# A helical minibinder against a DUF2867 domain protein

Target, a DUF2867 domain-containing protein from Pseudomonadota: MNIDFHSDENHQKMKEYFLSVCRSDIPISSNIRSHYQKTDLRDAYSVLLPNSATDDPERLARHLHENPAPWFHTLLRIRDLLVAPLGIKTSRQFERDAKQQKRDHISFFLIFSCYRHEIVYGLDDVHLDFRASVLVVPPSADSPCRKLVAVTVVKCHNSLGRLYIRLIAPFHKLAVIGGLRQAAKIGWPAI

Starting binder: LFDFDDDDEERLLMYDAMKSMMTKEFPKLYLYAKRRGGKAAEKVLRVRREFRRLFEDFKRRRR

## The site

The binder laid an N-terminal loop and two helices across a helical, largely hydrophobic target patch, including W71, I78, L81, L82, L167, F171 and L174, bordered by R166, R181 and K185. Below, residues numbered up to 63 are the binder's, and higher numbers the target's. All structures and binding outcomes were predicted from modelled interfaces, not measured.

Each design was made from and compared with the reference, initially the starting binder. Mutations were kept only where noted.

## The edges of the patch

F4H+E25Q was predicted to weaken binding. In the loop, histidine lost the phenylalanine's contact with W71. On helix 1, neutral glutamine still touched L167 but gave up the salt bridge to R166.

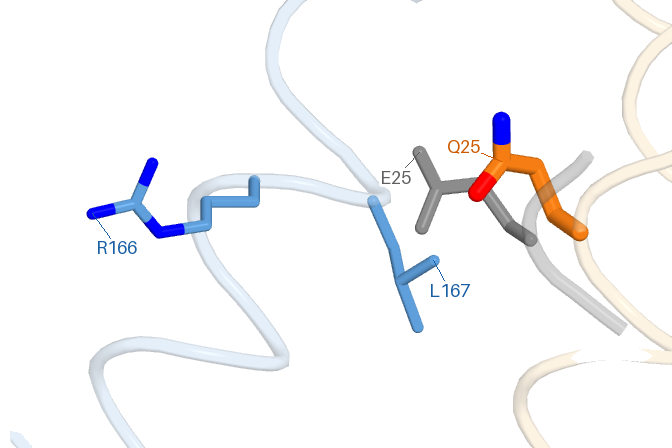
E25Q beside target R166 and L167, with the old side chain gray, the new one orange and target residues blue. Throughout, dashed lines are the polar contacts of just the one model drawn; the text counts only contacts that most of the models share.

With D3V+L29V, predicted binding was much weaker. Loop residue 3 left P70, and the shorter valine at 29 only grazed L163 and L167, suggesting that this helix 1 position needed reach.

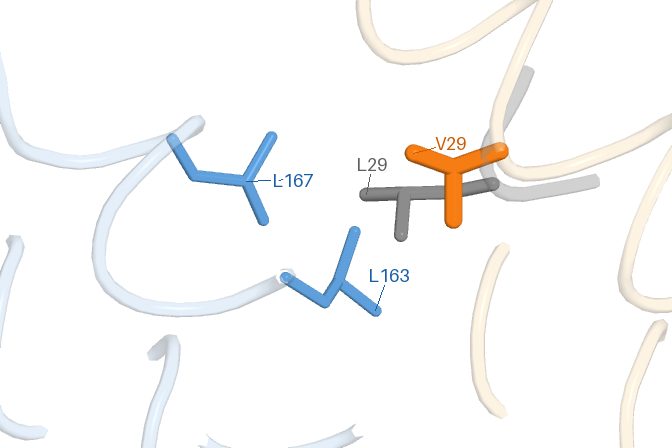
L29V with target L163 and L167.

A17V+E50Y was expected to hurt greatly. A17 had rested on F171, and E50, in helix 2, on L81. Both replacements added bulk, but no reliable binding arrangement emerged to show what went wrong.

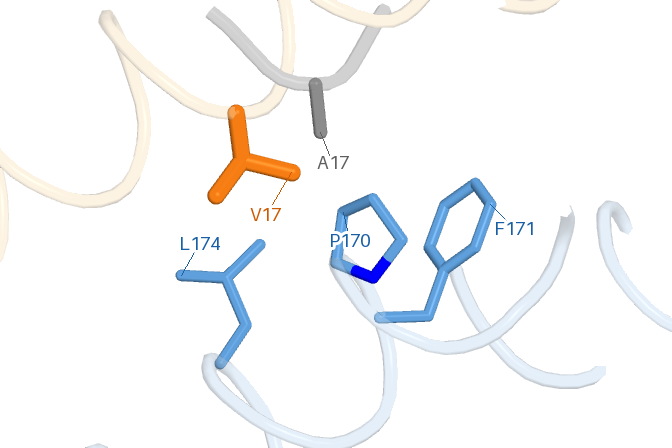
A17V with target P170, F171 and L174.

The modelled interface improved with L29M+V47A, which became the reference. Long, flexible methionine kept L167 and exchanged L163 for L82 and L86, plausibly bridging the hydrophobic surface better. On helix 2, alanine preserved the valine's contacts with L81 and P85, while Y32 gained L160.

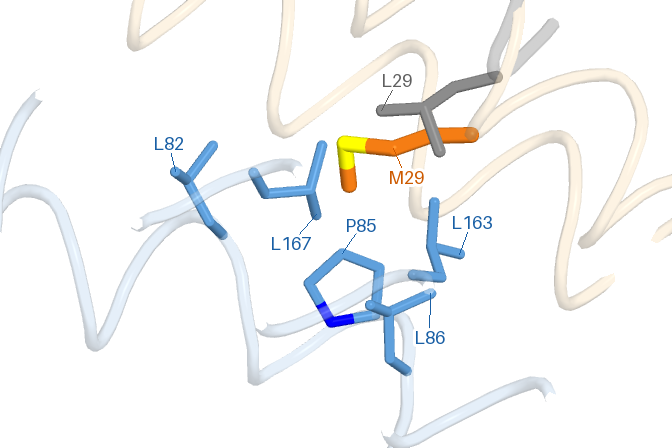
L29M with target L82, P85, L86, L163 and L167.

## The face around target F171

D3W+M21W+F26V+F51W was predicted to weaken binding severely. M21 and F26 had shared L82, and M21 and F51 had shared F171. Tryptophans may have crowded this core, though the placement was too uncertain to tell.

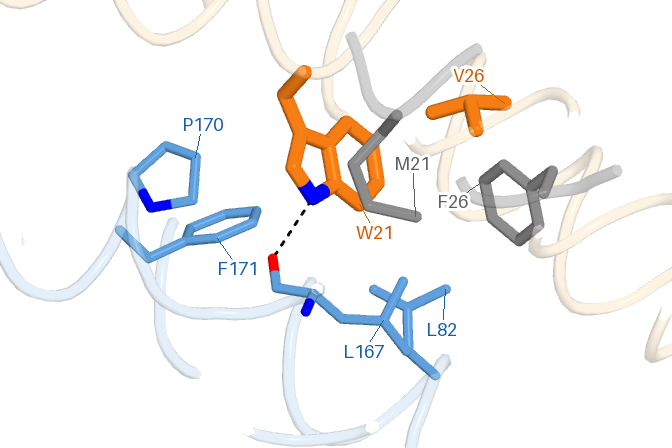
M21W and F26V with target L82, L167, P170 and F171.

L1N+A17V was expected to reduce affinity sharply. Asparagine retained the backbone hydrogen bond to T74. Valine added P170 and L174 to the alanine's F171 contact, but M18 lost F171 and E10 lost L174 and G178. The branched side chain may have propped helix 1 away, consistent with the earlier A17V design.

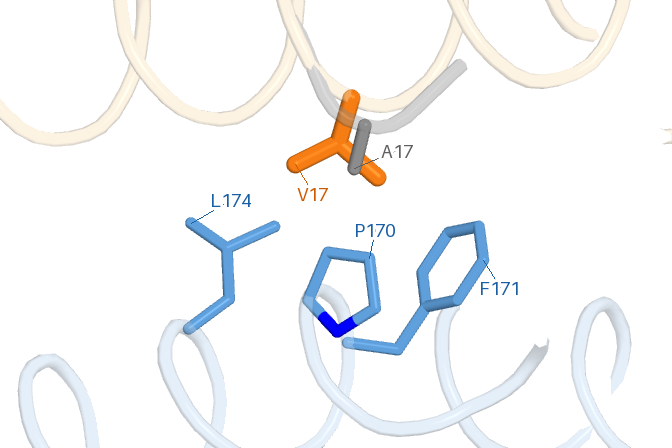
A17V among target P170, F171 and L174.

For F4R+M21L+A47I+F51L, the modelled interface deteriorated markedly. Residue 4 lost W71, residue 21 lost L167, residue 47 lost L81, and residue 51 traded F171 for L82. The binder shifted, and the loop's links to T74 and K185 broke, so no single mutation could be blamed.

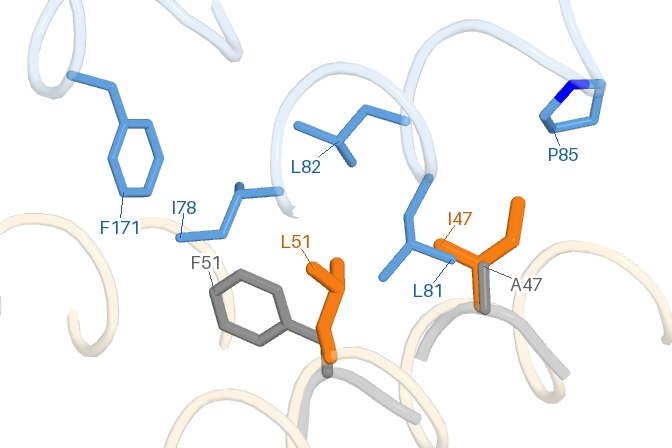
F51L and A47I with target I78, L81, L82, P85 and F171.

Predicted binding was weaker with L1Q+F4L+E25D+E50Q. The loop lost residue 1's hydrogen bond to T74 and residue 4's contact with W71, while Q50 stayed on L81. Aspartate at 25 kept the charge but lost the salt bridge, probably being too short to reach R166.

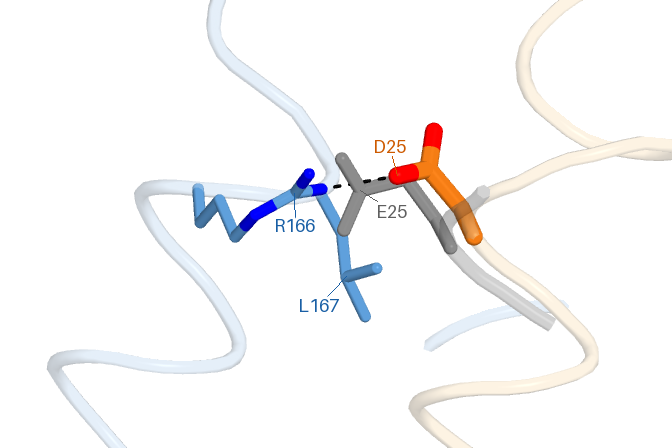
E25D with target R166 and L167.

M14E+K28L, both on helix 1, was expected to hurt badly, and no dependable complex emerged. Leucine removed a positive charge near R166, but glutamate put a negative one where methionine had lain against L75 and L174. Burying that charge seemed the likelier problem.

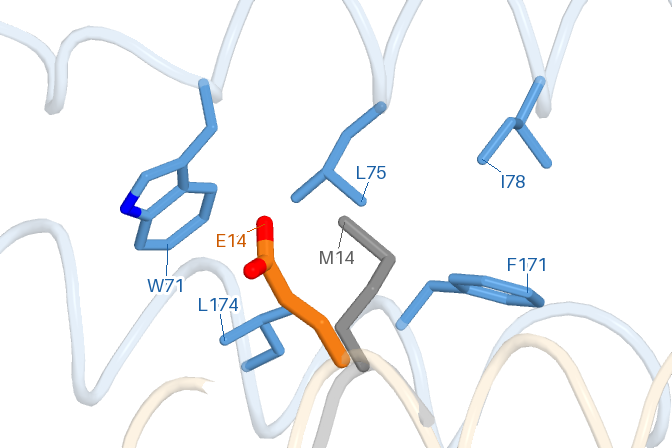
M14E, laid onto the reference's pose, with target W71, L75, I78, F171 and L174.

## The pocket between target W71 and R181

F4L+E10D was predicted to weaken binding greatly. Leucine again missed W71. Near the start of helix 1, aspartate kept the R181 salt bridge and the W71 contact but lost L174 and G178, and the loop left T74. Charge pairing alone appeared insufficient here.

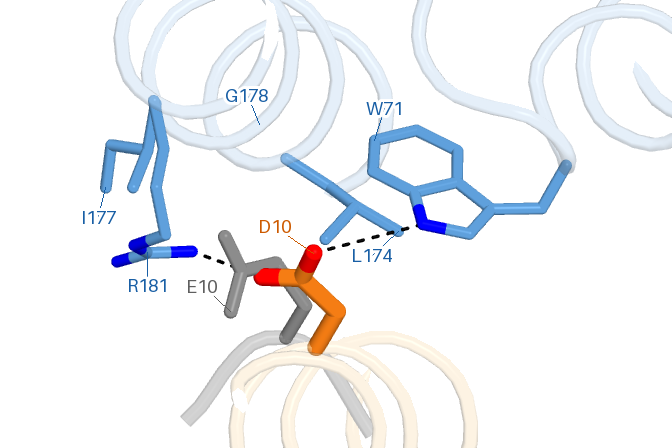
E10D with target W71, L174, I177, G178 and R181.

The modelled interface deteriorated with E10R+Y32F. Arginine lost W71, L174 and G178 and placed a like charge beside R181, whose salt bridge with E9 also disappeared. At the far end of helix 1, removing the tyrosine hydroxyl accompanied loss of the L86 contact.

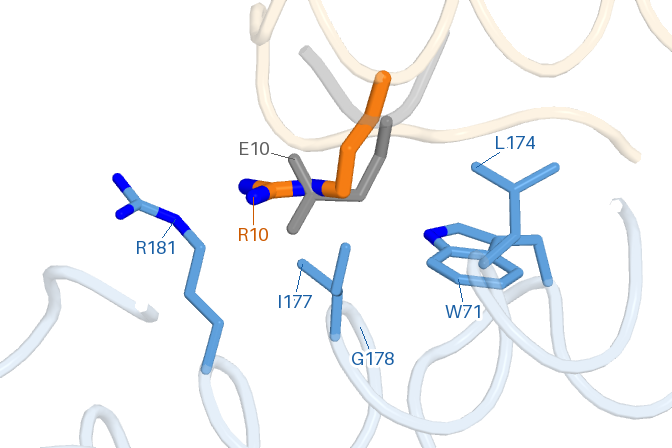
E10R with target W71, L174, I177, G178 and R181.

L1M+E10L+M21T+A40R was expected to enhance affinity and became the reference. L10 gave up the R181 salt bridge but added I177 to W71, L174 and G178, suggesting that this largely nonpolar pocket preferred a hydrophobic occupant. M1 added packing against T74, and F4 gained L174. The smaller T21 kept only L82, while R40, on helix 2, merely brushed P85 and L86. Individual contributions could not be separated.

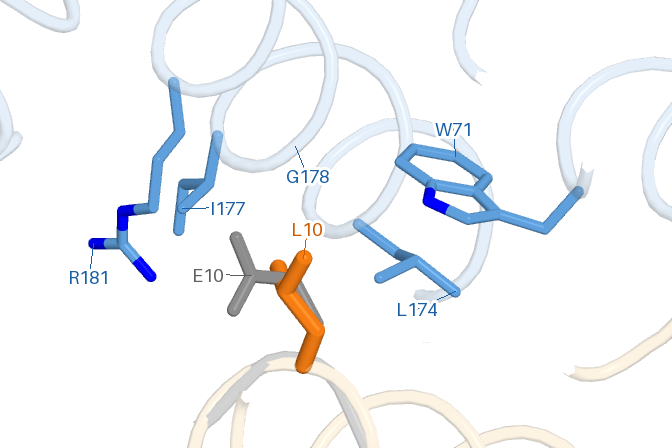
E10L with target W71, L174, I177, G178 and R181.

## The helix flanks and target R166

With L13A+E25D+V44T+A47Q, predicted binding was far weaker. Alanine at 13 lost K173 and scarcely reached L174, D25 again missed R166, and T44 left P85. Q47 touched both L81 and P85, but the binder moved and its loop lost contacts with T74 and W71. As with isoleucine, extra bulk at 47 may have displaced it.

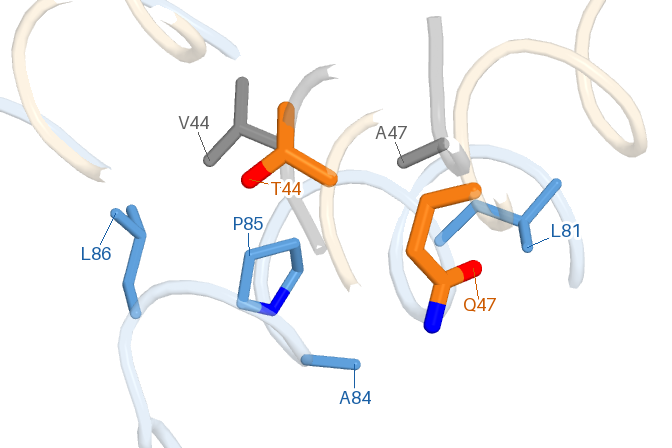
A47Q and V44T with target L81, A84, P85 and L86.

S20F+R62M left predicted binding essentially unchanged and was not kept. Neither position, in helix 1 and the C-terminal tail respectively, contacted the target steadily before or after, so the added hydrophobicity apparently had nothing to engage.

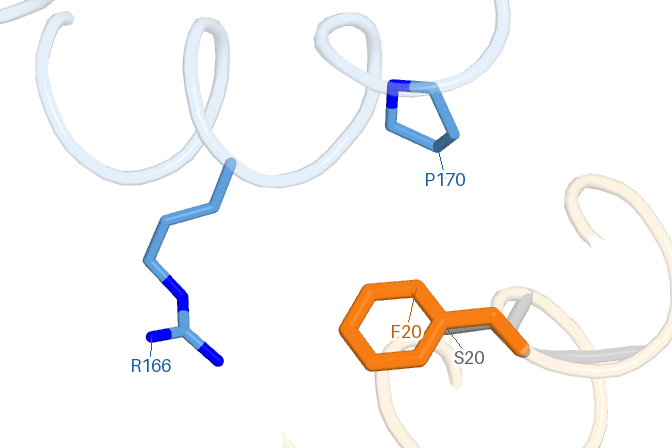
S20F with target R166 and P170.

L10E+T21I+E25M+K43R was expected to reduce affinity. Glutamate at 10 regained the R181 salt bridge but lost I177, while M25 touched R166 without pairing charges with it. I21 recovered L167 and F171, and R43 stayed on P85. Elsewhere, F4 lost L174 and D5 lost K185. The result fitted a preference for leucine at 10 without isolating it.

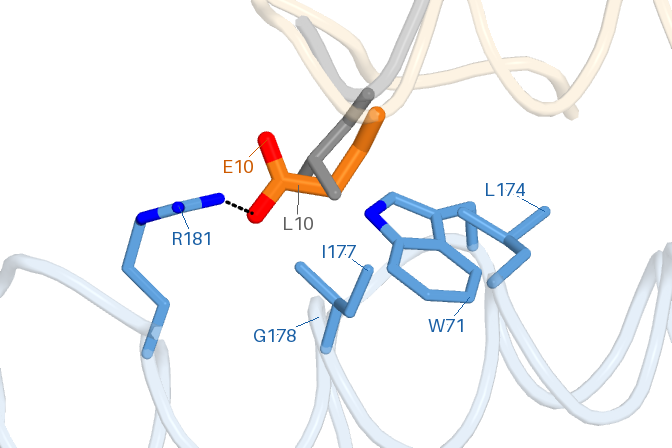
L10E with target W71, L174, I177, G178 and R181.

D3V+K28E+Y32W+F51M was predicted to weaken binding. E28 turned a like-charge encounter with R166 into a salt bridge, and W32 kept the tyrosine's three leucine partners. Residue 3 stayed marginal. However, M51 lost F171, and the F4–L174 and D5–K185 contacts vanished, perhaps outweighing the new charge pair.

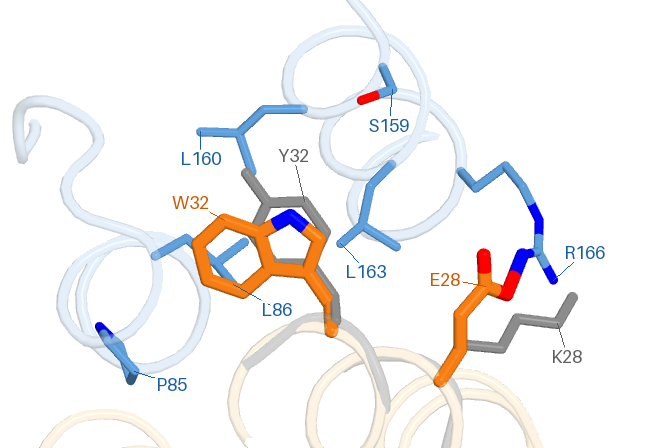
Y32W and K28E with target L86, L160, L163 and R166.

## The whole interface

The best design carried L1M+E10L+M21T+L29M+A40R+V47A, and its predicted binding was far stronger than the starting binder's, with a confidently modelled interface.

Final binder: MFDFDDDDELRLLMYDAMKSTMTKEFPKMYLYAKRRGGKRAEKVLRARREFRRLFEDFKRRRR

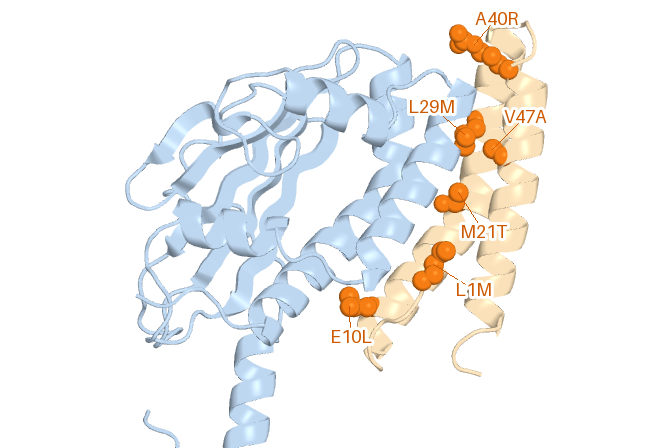
The final complex, with the target pale blue, the binder pale orange and side chains that differ from the start as orange spheres.

The predictions favored a continuous hydrophobic face: phenylalanine at 4 against W71, leucine at 10 between W71 and I177, L13 and M14 over L174, methionine at 29 reaching L82, L86 and L167, and phenylalanine at 51 against I78, L81 and F171. Alanine was favored at 17 and 47, where the helices seemed to need a close approach. Charges suited the rim, with E25 pairing with R166, D7 and E9 with R181, and D5 with K185.

The models argued against charge at 10 or 14, bulk at 17 or 47, shortening 13, 25 or 29, and replacing F4 or F51. Because mutations always came in groups, these preferences remained inferences, best supported where several designs agreed.